Substitutions in a minibinder against a DUF2513 domain-containing protein

A leucine in a long loop of the target offers a greasy side chain for a binder to rest against. The target is a DUF2513 domain-containing protein from Parasutterella excrementihominis, and the site comprises that loop and one face of a nearby helix. The binder is an 83-residue minibinder. All structures and binding effects described here are computed, not measured.

Target sequence: MSESKMKRDWMLIKQLLQKFEDETIKEYLSGLMAEKVERRLDESEEQWQERKKESDHFKAMVLAQLLLMEDSGMIAGCEINILNRTAFTLPGLFPRLTMKGQDTLDALRNQGIWAKVKDTAKERALPITLELIFEVLKAAVRVNG

Starting binder sequence: SEKAMKKKFKKAFKKAKKKLLKAAKKAGLSKKALKKLLKSIRKVGKERYKYAKATGNDDFGNLSDELRKYFFFPFPDDEDLLD

Predicted complex (target, then binder):
Amino acid sequence: MSESKMKRDWMLIKQLLQKFEDETIKEYLSGLMAEKVERRLDESEEQWQERKKESDHFKAMVLAQLLLMEDSGMIAGCEINILNRTAFTLPGLFPRLTMKGQDTLDALRNQGIWAKVKDTAKERALPITLELIFEVLKAAVRVNG
Amino acid sequence: SEKAMKKKFKKAFKKAKKKLLKAAKKAGLSKKALKKLLKSIRKVGKERYKYAKATGNDDFGNLSDELRKYFFFPFPDDEDLLD
Repeated sequence: MSESKMKRDWMLIKQLLQKFEDETIKEYLSGLMAEKVERRLDESEEQWQERKKESDHFKAMVLAQLLLMEDSGMIAGCEINILNRTAFTLPGLFPRLTMKGQDTLDALRNQGIWAKVKDTAKERALPITLELIFEVLKAAVRVNG
Repeated sequence: SEKAMKKKFKKAFKKAKKKLLKAAKKAGLSKKALKKLLKSIRKVGKERYKYAKATGNDDFGNLSDELRKYFFFPFPDDEDLLD
């Protein structure tokens, strides 16, 4: 059950790439970490604990996507230092997208390219990888260019 | 002068480091995580000082709040951190 810990979430990666592009990544992460999961008036203890677990899971997923983005060469000007499963630091004065990161974001934004990526992955019964995204992107450039 | 800037920075950084570590401890970070955090605080401090030298920006009055933006853990409420 917990063996698939570092799953790619391309929609979350897209959102994070956008935050690097518009230079709001630190503000976004600060806001995320400042969120408090307070018990609602009509909420049982069990429901509240479940929402807290969901919040922690999302923070862990964001960290996981950032690590995948770093490993893939999509971001530069920063370094991700892990403190624990949900806590980290991001040293670096000027976090930014690399050319690869910008190309990936552009592919994720293009409905035609993204649809083709999804269709191709479905046809091959394989997960969507960065290699597949760039394969589709390169094919689209040759046809249109 | 560079000597005066370094002295001003060291004073502000000592205060900022202490405050950040206190916040991390109150947030429940383990001793192992605090050790990693301290290493990262020092790295960010070195980067900030290099920036001050390169640009002449020696305004360290809010250094603790400035450096806080590089660290992503559940900070205590600001009221709990202020004396």

The leucine is target L83, and the binder's second helix meets it through A33, K36 and L37. Farther along that helix, S40, K43, V44, E47 and Y51 follow the target loop around E79 and from T89 to L93. Binder Y70, in the third helix, and the loop residues F71 and F72 run alongside target F88 to L90, with Y70 and F72 also reaching the target helix. Each mutant is made from the best design so far and compared with it.

K43I is likely a setback for binding. In the starting design, binder K43 forms a salt bridge with target E79 and lies against P91. The mutant has no reliable modelled pose, so its contacts are unknown. Isoleucine is shorter, branched and uncharged, and may be a poor neighbor for an acidic side chain.

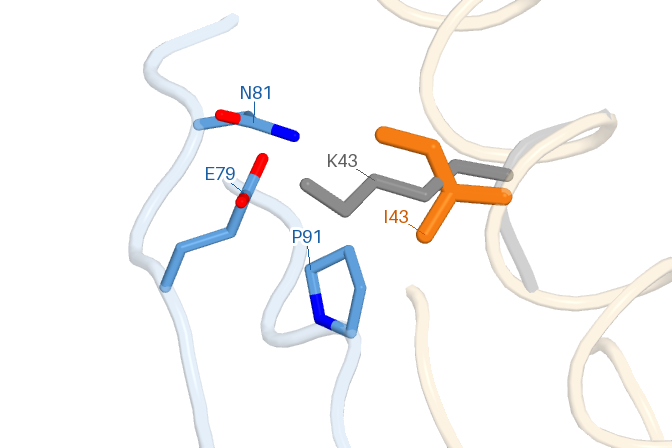
K43I beside target E79, N81 and P91, with the old side chain gray, the new one orange and target residues blue. Throughout, dashed lines are the polar contacts of just the one model drawn; only those that persist from model to model count as bonds in the text.

The combined F71K and F72N change seems to hurt predicted binding badly. Binder F71 rests on target T89. F72 lies among target K26, L29, S30, M33, F88 and L90, and its backbone hydrogen bonds to that of F88. The mutant cannot be placed with confidence. Polar side chains would presumably cover this largely nonpolar patch poorly, although the loss cannot be divided between the two substitutions.

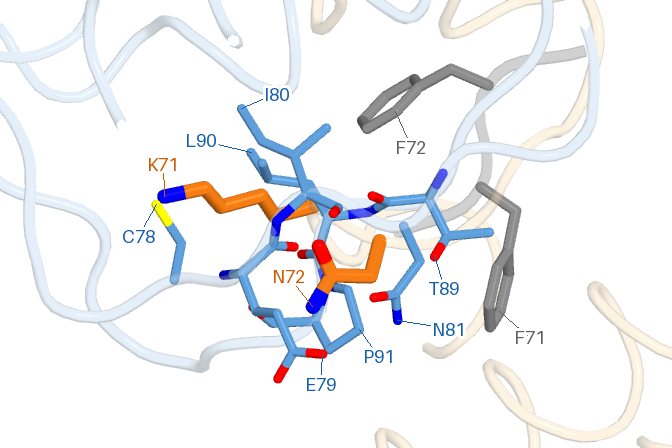
F71K and F72N, laid onto the earlier design's pose, with target E79, N81, T89, L90 and P91.

For L37F with F73Y, the takeaway is that predicted binding deteriorates sharply. Binder L37 sits against target L83, while F73, in the loop, only grazes target M33 and A87. Both replacements are larger, and no dependable pose emerges. A phenyl ring may crowd L83, but the hydroxyl added at position 73 could also contribute.

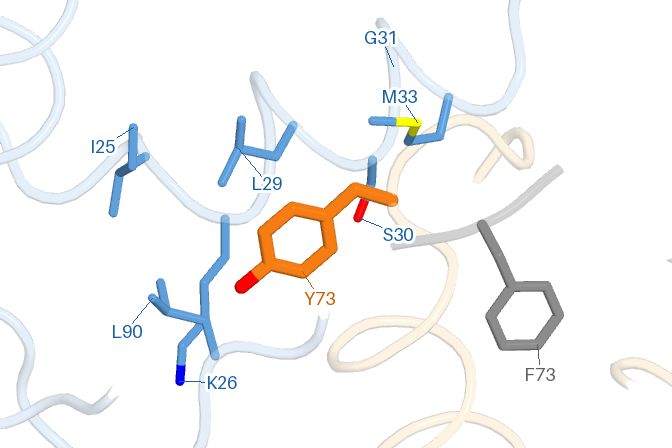
F73Y, laid onto the earlier design's pose, near target K26, L29, S30, M33 and L90.

In the L29M mutant, modelled binding is weaker than in the best design so far. Binder L29 lies in the loop before the second helix and just brushes target L83. Methionine is also hydrophobic, though unbranched and more flexible. The mutant's placement is uncertain, and so faint an original contact does little to explain the loss.

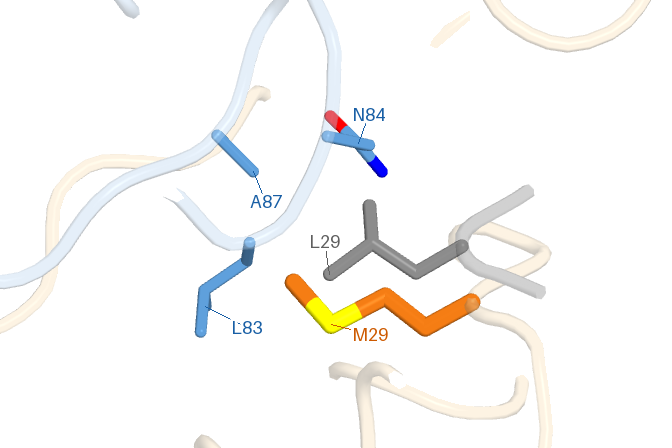
L29M near target L83, N84 and A87.

F72M with D77E is expected to weaken binding. Methionine replaces the ring that spans target L29, M33, F88 and L90, and glutamate lengthens a binder loop residue that has only marginal contact with target K36. No convincing pose results. A flexible chain may fill the patch less well than a flat ring, but D77E prevents a clean test.

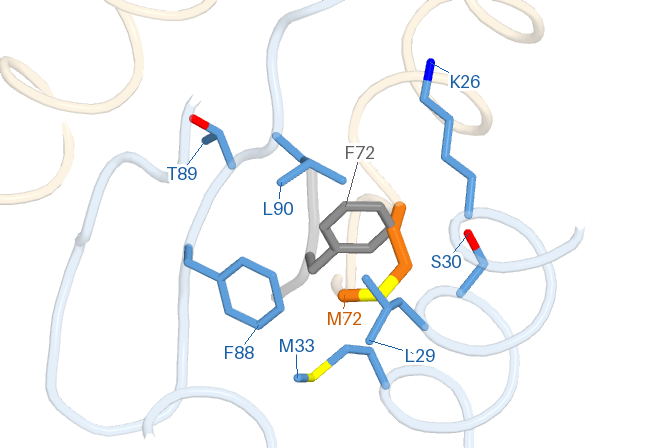
F72M, laid onto the earlier design's pose, among target K26, L29, S30, M33, F88 and L90.

K36F with D77Q is likely a large setback for binding. Binder K36 leans on target L83, and binder D77 lies at the fringe of the interface near the target's own K36. Both substitutions remove a charge, and the resulting complex is uncertain. Either a rigid ring beside L83 or the loss of an acid near a target lysine could be responsible.

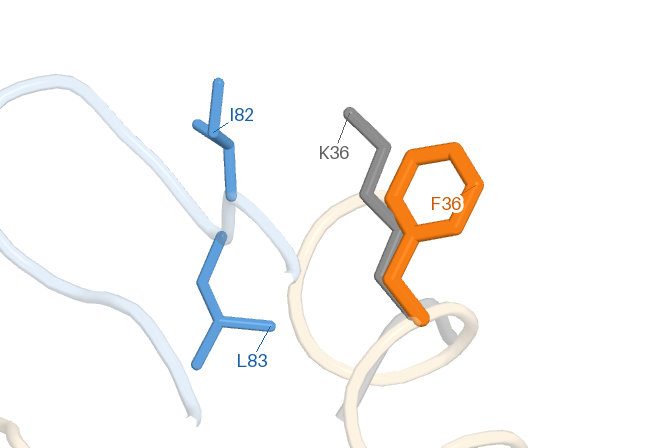
K36F beside target I82 and L83.

The L29H and F75W change seems to hurt binding in the model. Histidine puts a polar ring where binder L29 skims target L83, and tryptophan enlarges a binder loop residue that has no persistent target contact. The mutant finds no trustworthy pose. As with L29M, replacing this leucine accompanies a decline, but the contacts do not show why.

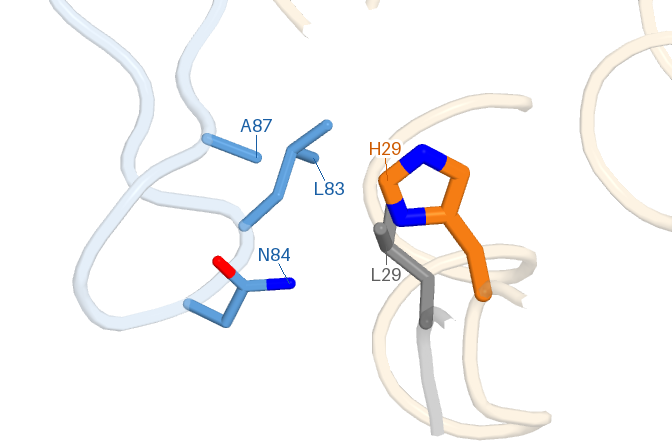
L29H near target L83, N84 and A87.

The takeaway for F72W is a steep fall in predicted binding. Here the phenylalanine lying between the target's helix and its F88 and L90 is changed alone, and the mutant has no well-defined pose. Tryptophan remains aromatic, so aromatic character is apparently not enough. Together with the asparagine and methionine mutants, this suggests a patch that suits the size and shape of phenylalanine.

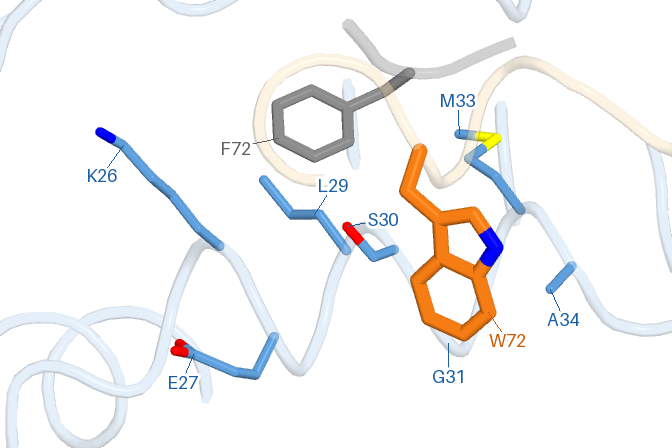
F72W, laid onto the earlier design's pose, against target K26, L29, S30, M33 and A34.

In the mutant carrying F71V and P74F, computed binding is far weaker than in the best design so far. Valine shortens the side chain that covers target T89, and phenylalanine replaces a proline in slight contact with target M33. The new contacts cannot be read reliably. Losing the proline could loosen the binder loop that presents F72, and losing the ring could uncover T89. None of the mutants up to this point displaces the starting design.

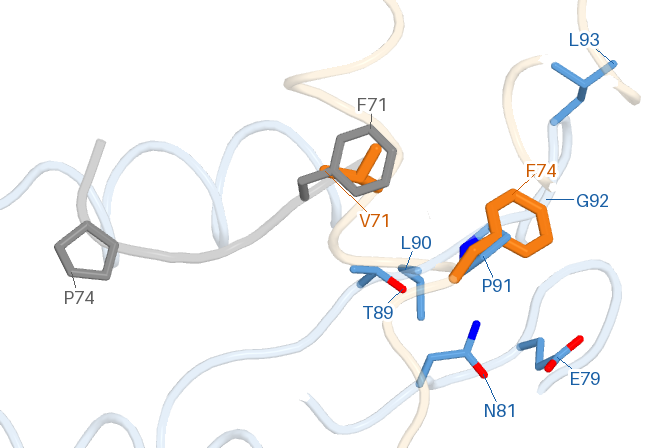
F71V and P74F, laid onto the earlier design's pose, with target T89, L90, P91, G92 and L93.

Y49F with Y70H is expected to improve binding. Binder Y70 lies against target K26 and L93, with a backbone hydrogen bond to L90. H70 gives up L93, keeps the other contacts and adds a hydrogen bond to K26. A smaller ring able to accept a hydrogen bond plausibly suits the lysine. Position 49, in the second helix, has no lasting target contact before or after, though an indirect effect is possible. Both substitutions are carried forward.

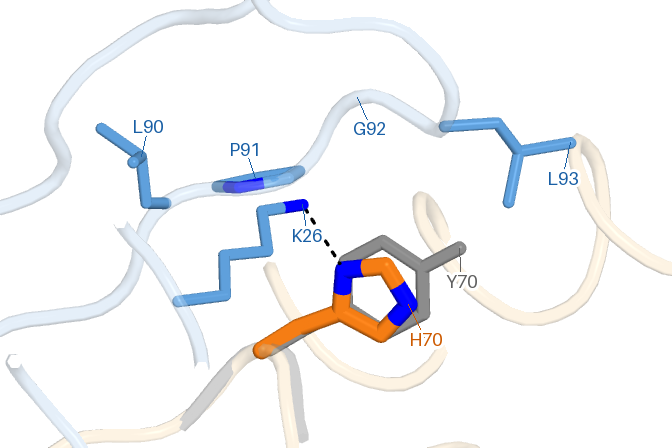
Y70H with target K26, L90, P91, G92 and L93.

E47M is likely a wash for binding. Binder E47 hydrogen bonds to the backbone of target G92 and touches L93, whereas methionine lies along P91, G92 and L93 without that bond. Binder H70 now contacts G92 and L93 and bonds to the G92 backbone, but no longer packs against target K26, and binder K43 leaves P91. These gains and losses appear to cancel, and E47 is retained.

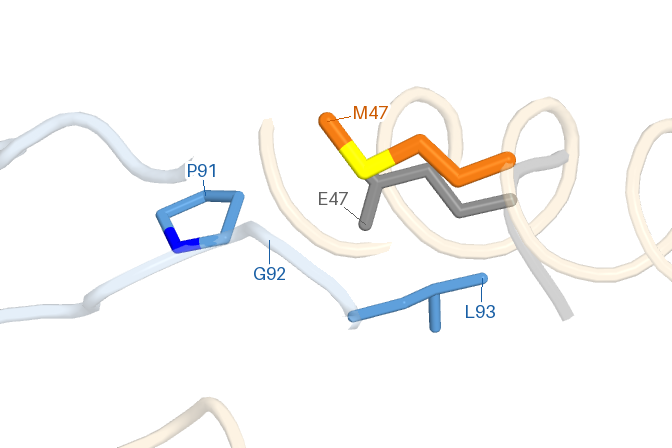
E47M along target P91, G92 and L93.

The K26L and H70N change seems to help predicted binding greatly. Binder position 26, in the first helix, makes no sustained target contact as either lysine or leucine. N70 preserves the hydrogen bond to target K26 and the backbone bond to L90, while shedding the ring's packing against that lysine. A compact amide may make these bonds more comfortably, or leucine may steady the binder's fold, but the contacts alone do not account for so large a gain. This mutant becomes the best design so far.

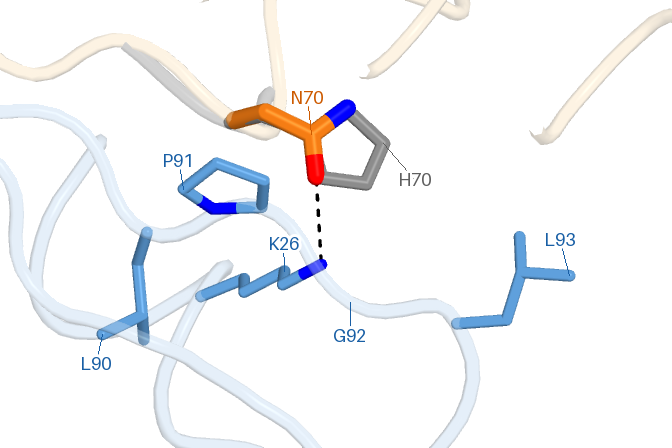
H70N with target K26, L90, P91, G92 and L93.

For L37V, the takeaway is that modelled binding improves. The smaller valine still meets target L83, and the contacts along the second helix shift. Binder K36 gains a hydrogen bond to the backbone of target I82, while S40 gains one to N81 and comes against P91. Lost in exchange are the K43 salt bridge to target E79, the V44 contact with P91 and the E47 bond to the G92 backbone. Less bulk may let the helix settle closer to the target loop, consistent with the poor showing of the mutant containing L37F. V37 is kept.

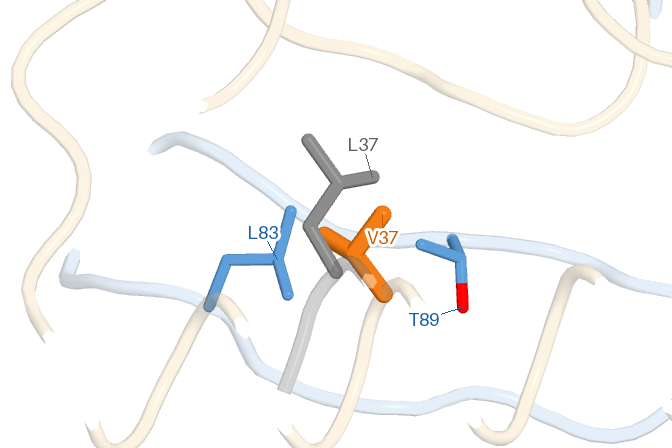
L37V near target L83 and T89.

In the mutant with L29K and S40E, predicted binding is much weaker than in the best design so far. Binder L29 by now rests on target L83, and lysine loses that contact. E40 keeps serine's hydrogen bonds to target N81 and T89 but packs against N81 in place of P91. Binder A33 also leaves L83, and the bonds from K36 to I82 and from E47 to L93 disappear. K36 returns to L83, V44 to P91 and K43 to its salt bridge, without rescuing the mutant. Reduced nonpolar cover of L83 and extra bulk at position 40 are both plausible causes.

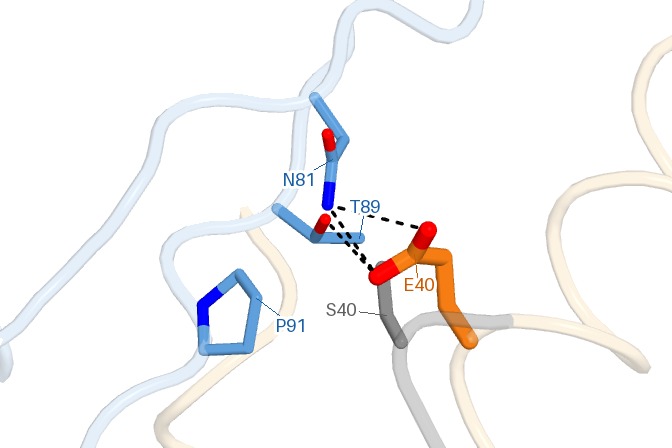
S40E with target N81, T89 and P91.

K39L with E47Y is expected to weaken binding substantially. Binder K39 makes glancing contact with target E79 and N81, which leucine does not maintain. Y47 still lies against target G92 and L93 but lacks the glutamate's hydrogen bond to the L93 backbone. Binder S40 loses P91, while V44 regains it and the K43 salt bridge returns. Since methionine was tolerated at position 47 in an earlier design, the ring's bulk or the loss of positive charge near E79 may matter more than the missing bond.

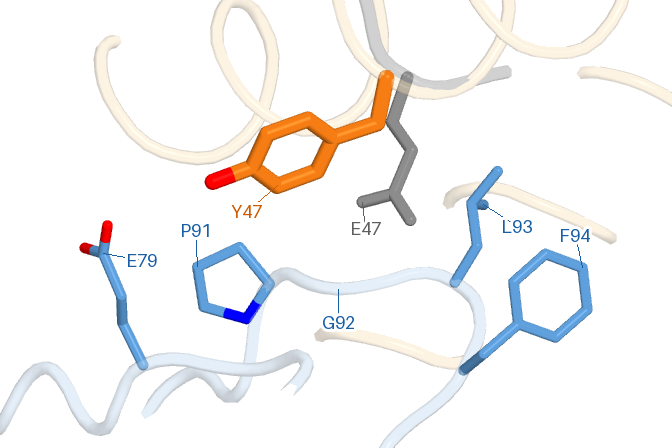
E47Y near target E79, P91, G92, L93 and F94.

K36E with S40N is likely a major setback for binding. E36 touches target L83 but cannot donate lysine's hydrogen bond to the I82 backbone. N40 still bonds to target N81 and T89, yet loses P91, and binder A33 again leaves L83. The K43 salt bridge and the V44 contact with P91 reappear. Both larger residues tried at position 40 thus keep the hydrogen bonds while losing P91, which suggests that serine's small size matters, although neither was tested alone.

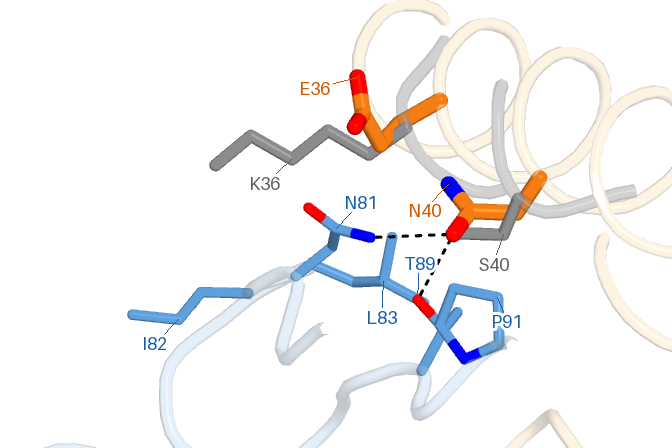
K36E and S40N with target N81, I82, L83, T89 and P91.

The best design overall carries K26L, L37V, Y49F and Y70N. It is predicted to bind far better than the starting design, and its interface is modelled with confidence.

Final binder sequence: SEKAMKKKFKKAFKKAKKKLLKAAKLAGLSKKALKKVLKSIRKVGKERFKYAKATGNDDFGNLSDELRKNFFFPFPDDEDLLD

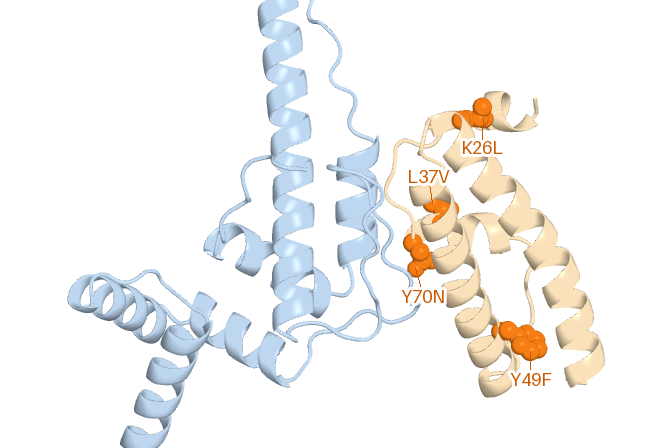
The whole final complex, with the target pale blue, the binder pale orange and side chains that differ from the start as orange spheres.

Against this target, the predictions favor phenylalanine at binder position 72, covering the patch around target L29, M33, F88 and L90, with F71 beside it on T89. They favor a compact polar residue at position 70 that hydrogen bonds to target K26, although each change there came with a second substitution. Target L83 appears best served by modest nonpolar side chains, namely binder L29, A33 and V37. Along the rest of the target loop, the favored binder residues are K36 for the I82 backbone, a small S40 for N81, T89 and P91, and K43 near E79, where the salt bridge itself seems dispensable. Position 47 accepts glutamate or methionine against target G92 and L93, and Y51 rests on L93 and F94. The predictions argue most directly against tryptophan at 72, isoleucine at 43 and methionine at 29. On the weaker evidence of paired substitutions, they also disfavor aromatic rings at 36, 37 and 47, larger residues at 40, and polar residues at 29, 71 and 72.